# Supplementary Note: Sequence changes in a nanobody against a *Medicago truncatula* VAMP-associated protein

The surface covered by this binder is a mixed one: strands and loops carrying greasy side chains, ringed by lysines, with a short helical stretch at one edge. It belongs to a putative vesicle-associated membrane-protein-associated protein from *Medicago truncatula*. The binder is a nanobody of 119 residues, numbered sequentially along the chain. Both the structures and the binding outcomes described here were computed from modelled interfaces; none was measured.

Target sequence: MGEPVSVVKLKNQEDSLYLQIHPQELHFPFELKKQISISFQMSNKSDNYLAFKVKTTIPEKYCVRPNNGVVLPRSTCDIQVTMQAQKKAPPNMHCIDKFLIQSIVAKPGATTEDITSEMFFQDSGYKVEMCKLRVVYDAPPPNLPSPAQASEFDLLDIQAKDQISKLTMEINDGNEKNKKLQQELNIRKRMDKDECCIL

Starting binder sequence: QVQLQESGGGLVQAGGSLRLSCAASGSSRPPIDMGWYRQAPGKLRELVAAIDAFGFPKYADSVKGRFTISRDNAKNTVYLQMNSLKAEDTAVYYCNAELATLYDRYDYWGQGTQVTVSS

In the starting model, CDR2 of the binder lay over target strands. Binder F54 and F56 covered L100 and the carbon chain of K132, F54 also reached T56, T57, K98 and F99, and binder D52 formed a salt bridge with K132. From CDR1, binder I32 sat against target T57, I58 and I96, while R29 paired with E60. CDR3 supplied the rest: L102 lay against E60, K61 and Q84, with its backbone hydrogen-bonded to Q86; Y103 covered K87; D104 paired with K88; and E98, A100 and R105 met the I58 and I96 region.

## 1. Trial 1: R to Q at position 105

This swap lay near the end of CDR3, where binder R105 rested against target I96 without a charged partner. Glutamine is shorter and neutral but still polar.

Entry note: the R to Q variant at position 105 was predicted to bind the target more tightly than the starting design, and it became the running best. In its model, the Q105 side chain hydrogen-bonded to the target backbone at H94 and I96 while keeping its contact with I96. The binder also shifted, and A100 gained contact with I96. A likely reason is that a neutral amide suited exposed backbone better than an unpaired positive charge.

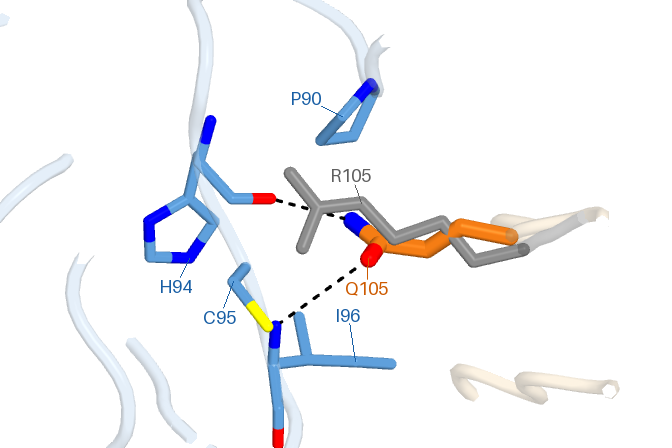
Close-up of R to Q at position 105, with the old side chain in gray, the new one in orange and target residues P90, H94, C95 and I96 in blue. Only one of the repeated predictions is pictured each time, with dashes for its possible hydrogen bonds; the discussion ignores those that don't recur across predictions.

## 2. Trial 2: Y to V at position 103

Binder Y103, in CDR3, lay across target K87. Valine keeps some greasy character but removes the aromatic ring and much of the reach.

Versus the running best, the Y to V variant was probably the weaker binder, so Y103 was kept. V103 made only marginal contact with target Q86 and K88. The pose shifted and the neighboring D104 touched K88 more closely, yet this did not appear to compensate. The loss of the broad ring over the lysine is the plausible cause.

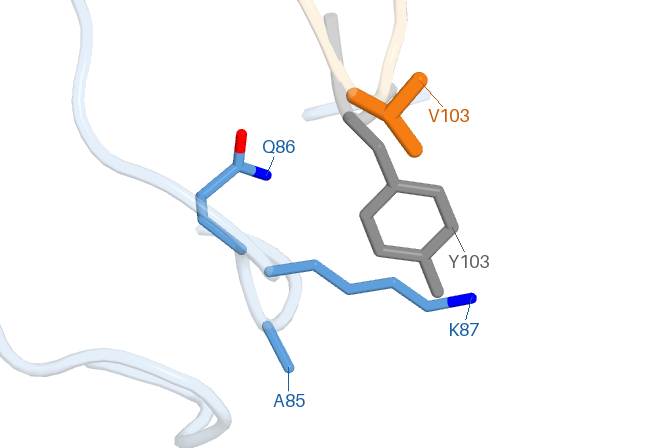
Close-up of Y to V at position 103, with target residues A85, Q86 and K87.

## 3. Trial 3: K to E at position 58

Binder K58, at the edge of CDR2, had no steady contact with the target. The swap reversed its charge.

Judged against the running best, K to E at position 58 was predicted to confer improved binding to the target, and it was carried forward. E58 had no steady target contact either, although the pose shifted. The contacts therefore do not explain the gain. A negative charge may simply suit a surface rich in lysines, but that is a general inference.

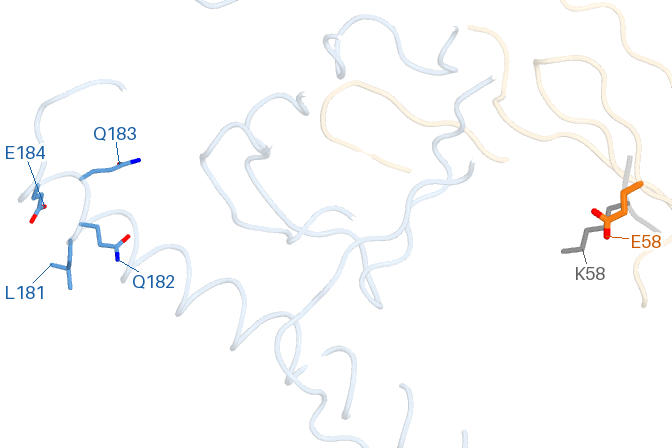
Close-up of K to E at position 58, with target residues L181, Q182, Q183 and E184.

## 4. Trial 4: P to E at position 57

Next to E58, binder P57 also lacked a steady contact. Glutamate introduced a flexible, negatively charged side chain in place of a rigid, neutral one.

The predicted effect of P to E at position 57 on binding, judged against the running best, was neutral, and the swap was not carried forward. E57 formed a salt bridge with target K9, but the binder moved and I32 lost its contacts with T57, I58 and I96. The new charge pair may have been offset by the lost greasy contact in CDR1.

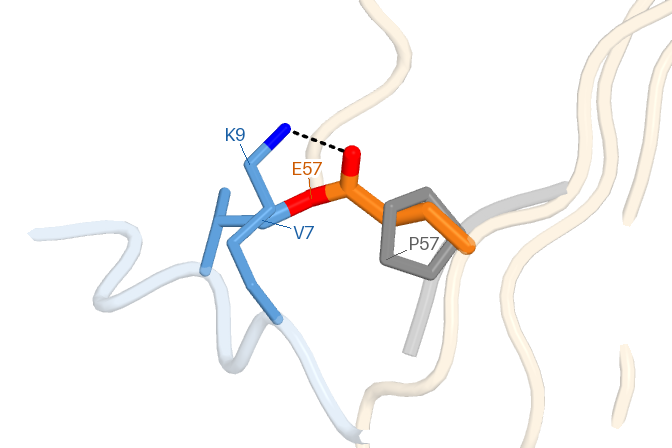
Close-up of P to E at position 57, with target residues V7 and K9.

## 5. Trial 5: D to W at position 33

In the running best, binder D33 in CDR1 formed a salt bridge with target K98. Tryptophan replaced that small acid with a large aromatic side chain.

Binding strength for the D to W variant was predicted to be lower than for the running best, which stayed unchanged. W33 found no steady target contact, and F54 lost its contact with target K55. Losing the negative charge opposite K98 probably mattered, and the added bulk brought no visible contact in return.

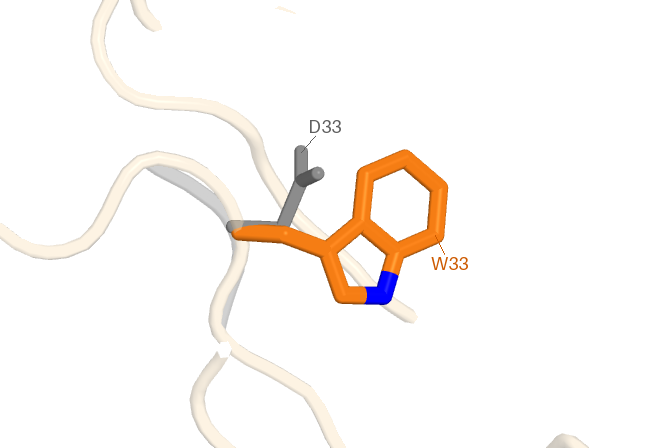
Close-up of D to W at position 33, where no target residue is close enough to be drawn.

## 6. Trial 6: Y to V at position 103, with E58 present

The earlier valine swap was repeated now that the running best carried E58. In this background, binder Y103 covered both Q86 and K87 of the target.

Entry note: this Y to V variant was predicted to bind the target less tightly than the running best, so tyrosine stayed. V103 had only a slight contact with K88, though D104 again moved closer to that lysine. The result agreed with the earlier one: a small aliphatic side chain probably covers too little of this patch.

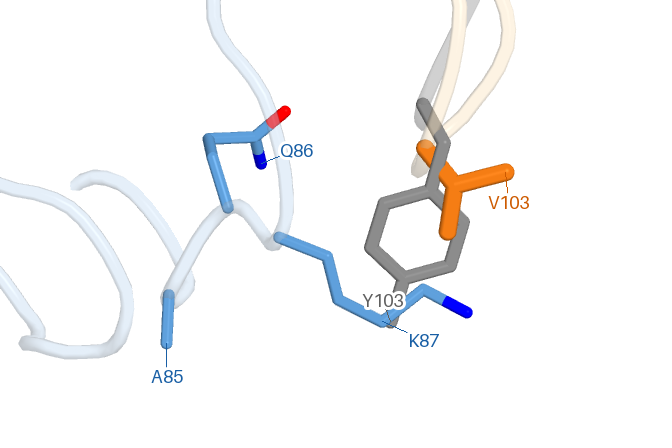
Close-up of Y to V at position 103 in the E58 background, with target residues A85, Q86 and K87.

## 7. Trial 7: A to Y at position 100

Binder A100, in CDR3, sat against target I58 and I96. Tyrosine would add a large ring to a position held by a single methyl group.

Versus the running best, the A to Y variant was probably a much weaker binder, and alanine was retained. The model no longer placed the binder reliably, so no new contacts can be described. The likeliest explanation is size: the space beside the two isoleucines may be too tight for tyrosine.

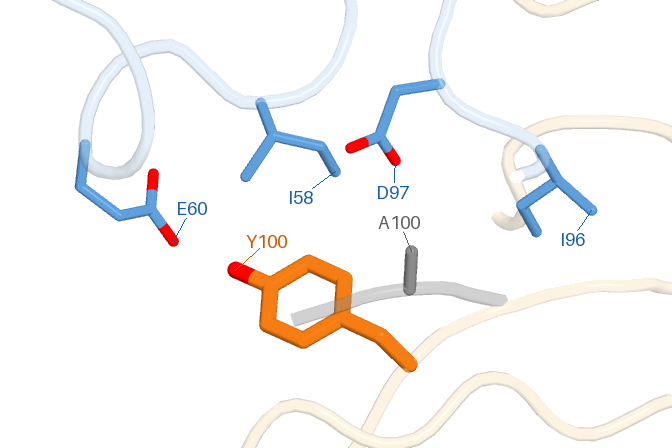
Close-up of A to Y at position 100, with target residues I58, E60, I96 and D97.

## 8. Trial 8: F to R at position 56

Binder F56, in CDR2, lay against target L100 and M130. Arginine is long and positively charged, and target K132 is close by.

Judged against the running best, F to R at position 56 was predicted to confer greatly diminished binding to the target, and it was set aside. No dependable binding arrangement was modelled. A charged group is a poor replacement for an aromatic ring on a greasy patch, and a lysine nearby probably made it less welcome.

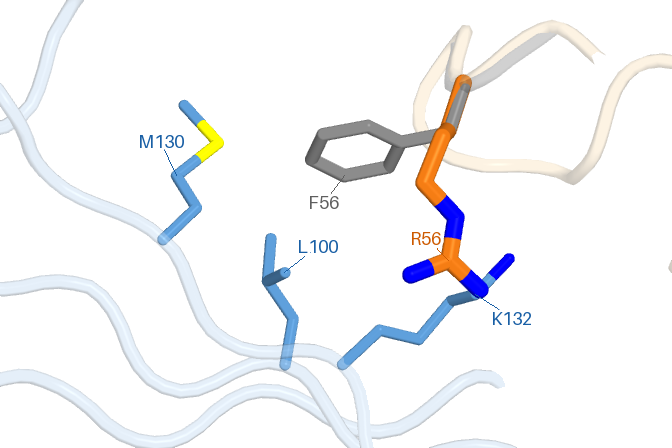
Close-up of F to R at position 56, with target residues L100, M130 and K132.

## 9. Trial 9: L to N at position 102

Binder L102 in CDR3 lay against target E60, K61 and Q84, while its backbone held a hydrogen bond to Q86. Asparagine is shorter and polar.

The predicted effect of L to N at position 102 on binding, judged against the running best, was a reduction, so leucine stayed. The backbone hydrogen bond survived, but the side chain now met only E60. The loss of greasy contact with K61 and Q84 is the probable reason.

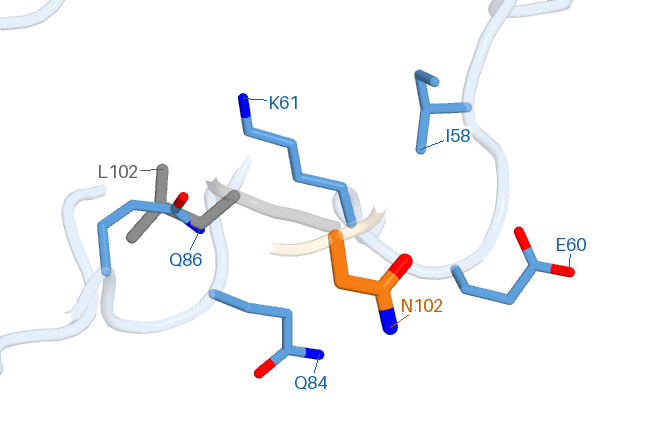
Close-up of L to N at position 102, with target residues I58, E60, K61, Q84 and Q86.

## 10. Trial 10: F to Y at 54, T to I at 101 and L to E at 102

Three swaps came together. Binder F54 covered target K55, T56, T57, K98, F99 and L100; T101 lightly touched I58 and K61; and L102 held the contacts described in the previous trial. The new residues added a hydroxyl group, a greasy side chain and a negative charge, respectively.

Binding strength for the triple variant was predicted to be far lower than for the running best, and none of the three was kept. The interface could not be modelled with confidence. Placing a glutamate near target E60 may have hurt, but the trial cannot divide the blame among the swaps.

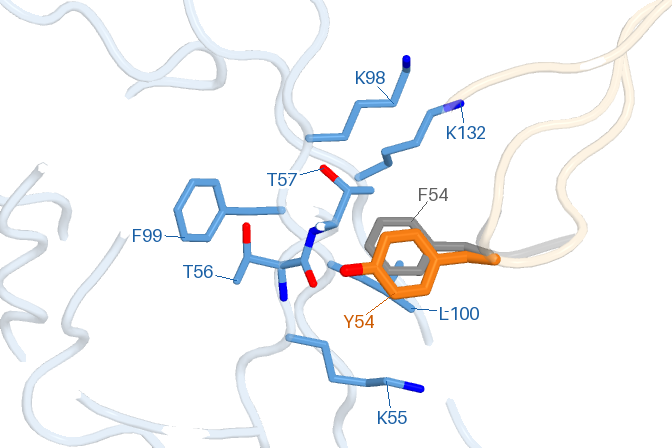
Close-up of F to Y at position 54, with target residues K55, T56, T57, K98, F99, L100 and K132.

## 11. Trial 11: F to L at 56, L to S at 99 and Y to R at 103

This trial also combined three swaps. Binder F56 lay against target L100 and M130, L99 lightly touched I96, and Y103 covered Q86 and K87. Leucine, serine and arginine took their places.

Entry note: the triple variant was predicted to bind the target less tightly than the running best, which remained in place. L56 and S99 made only light contacts, R103 sat close to the like-charged K87, and L102 lost its contact with E60. Weaker coverage and charge repulsion could both have contributed, but their shares are unknown.

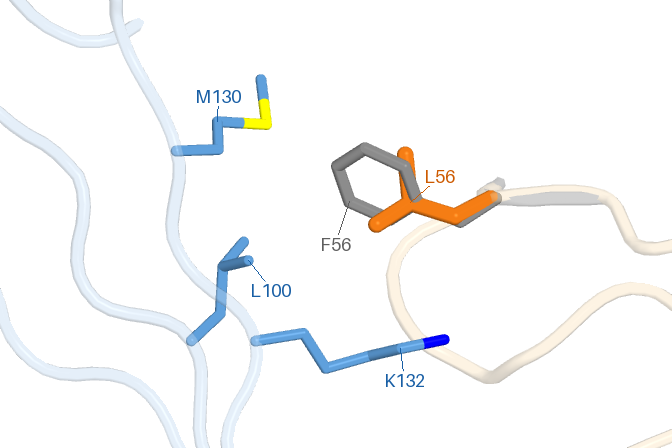
Close-up of F to L at position 56, with target residues L100, M130 and K132.

## 12. Trial 12: L to P at position 99

Here L99 was changed alone. This CDR3 residue of the binder had only a light contact with target I96, and proline would restrict the backbone.

Versus the running best, the L to P variant was probably a much weaker binder, and leucine was kept. The binder could not be placed dependably. So little contact was at stake that the side chain alone seems an unlikely cause; proline may have disturbed the shape of the loop.

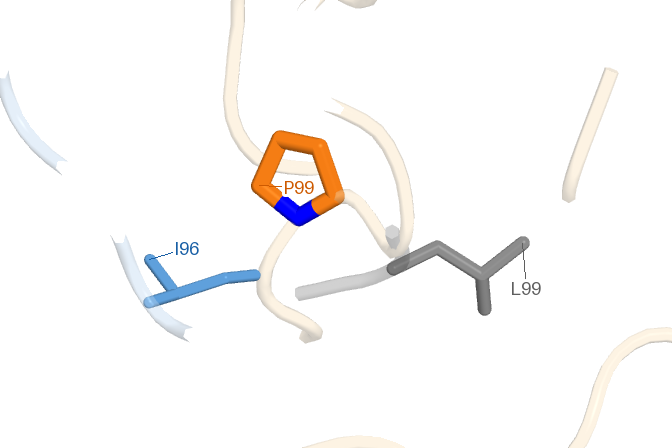
Close-up of L to P at position 99, with target residue I96.

## 13. Trial 13: D to A at position 33

Binder D33 was tested again, this time with a small, neutral replacement. Its salt bridge with target K98 was the contact at stake.

Judged against the running best, D to A at position 33 was predicted to confer diminished binding to the target, so aspartate stayed. A33 had no steady target contact, the pose shifted, and I32 lost its contact with I58. Since both a large and a small neutral residue fell short here, the missing charge is the simplest shared explanation.

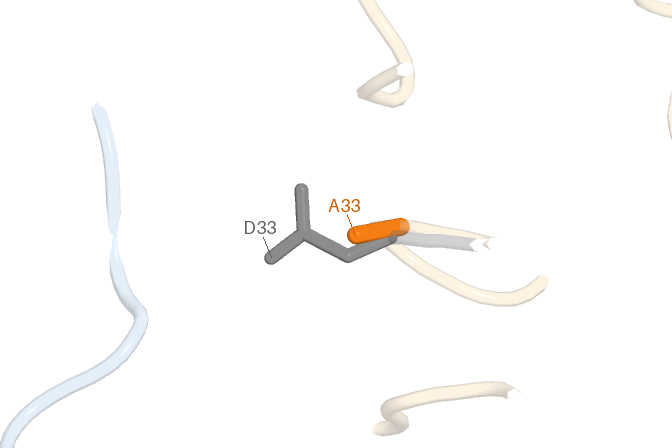
Close-up of D to A at position 33, where no target residue is close enough to be drawn.

## 14. Trial 14: Y to K at position 103

Lysine gave position 103 of the binder a long but positively charged side chain in place of the tyrosine that covered target Q86 and K87.

The predicted effect of Y to K at position 103 on binding, judged against the running best, was a reduction, and the swap was not carried forward. K103 only grazed K88, while D104 gained contact with that same lysine. As with valine, the aromatic cover was gone; here a like charge near the target's lysines probably added to the problem.

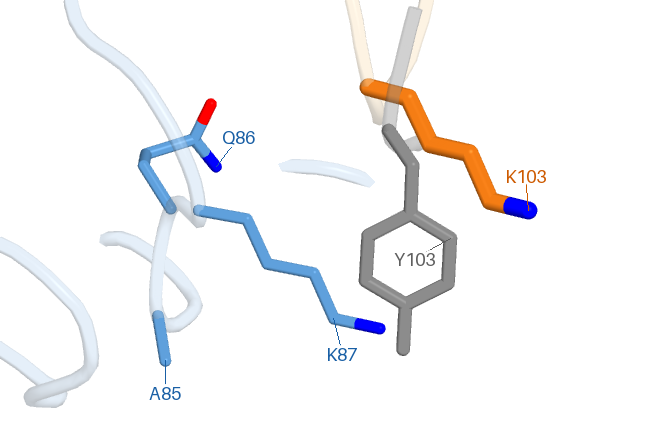
Close-up of Y to K at position 103, with target residues A85, Q86 and K87.

## 15. Trial 15: R to I at 29, A to I at 53 and P to E at 57

Three swaps were made together. Binder R29 in CDR1 held a salt bridge with target E60, A53 in CDR2 lightly touched T57, and P57 had no steady contact. Two positions became isoleucine and the third glutamate.

Binding strength for the triple variant was predicted to be higher than for the running best, and all three swaps were carried forward. Yet the visible contacts did not grow in step: I29 had no steady contact, I53 still only brushed T57, and E57 made no lasting salt bridge. The pose shifted, F54 lost K55, and F56 lost M130. The contacts leave the gain unexplained, and it cannot be assigned to any one swap.

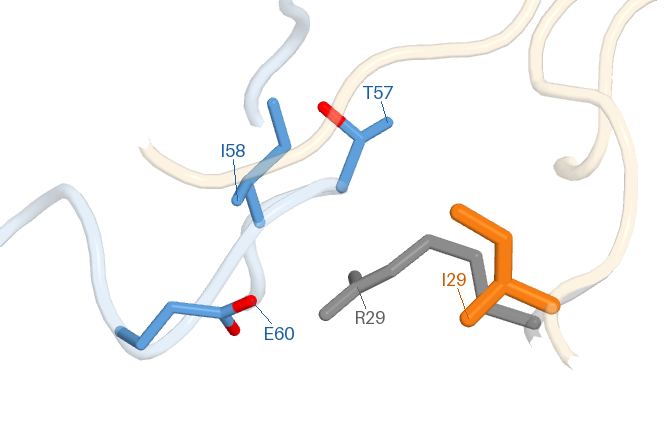
Close-up of R to I at position 29, with target residues T57, I58 and E60.

## The best design

The overall best was the variant from Trial 15, which combined I29, I53, E57, E58 and Q105. It was predicted to bind far better than the starting design, with a confidently modelled interface.

Final binder sequence: QVQLQESGGGLVQAGGSLRLSCAASGSSIPPIDMGWYRQAPGKLRELVAAIDIFGFEEYADSVKGRFTISRDNAKNTVYLQMNSLKAEDTAVYYCNAELATLYDQYDYWGQGTQVTVSS

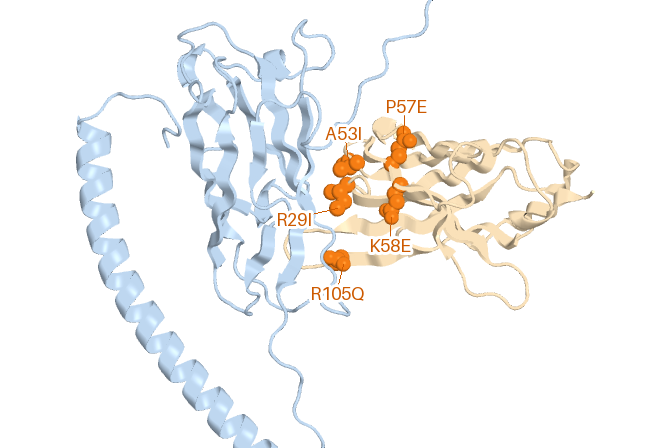
The whole final complex, with the target in pale blue, the binder in pale orange and the side chains that differ from the start as orange spheres.

## What this target wants from a binder

The predictions favor a binder that pairs acids with the target's lysines and lays greasy side chains between them. An aspartate at position 33 is the best-supported acid: it faces K98, and both neutral replacements were predicted to be weaker. D52 and D104 make similar pairs with K132 and K88, but were never varied. Glutamate at 58 was favored without a clear contact to explain it; glutamate at 57 was neutral alone and part of a favorable trio later.

CDR2 appears to need aromatic cover at 54 and 56, over the T56, T57, K98 and L100 region. Arginine at 56 was strongly disfavored, while the evidence against leucine at 56 and tyrosine at 54 comes only from combined swaps. In CDR3, the predictions favor tyrosine at 103 over valine or lysine, leucine at 102 over asparagine, and a small residue at 100 beside I58 and I96. Glutamine at 105 suits the exposed backbone of H94 and I96.

The main things to avoid are extra positive charge facing the lysines, bulk at position 100 and proline at 99. The salt bridge from R29 to E60 seems dispensable, at least alongside the other two swaps made with its removal.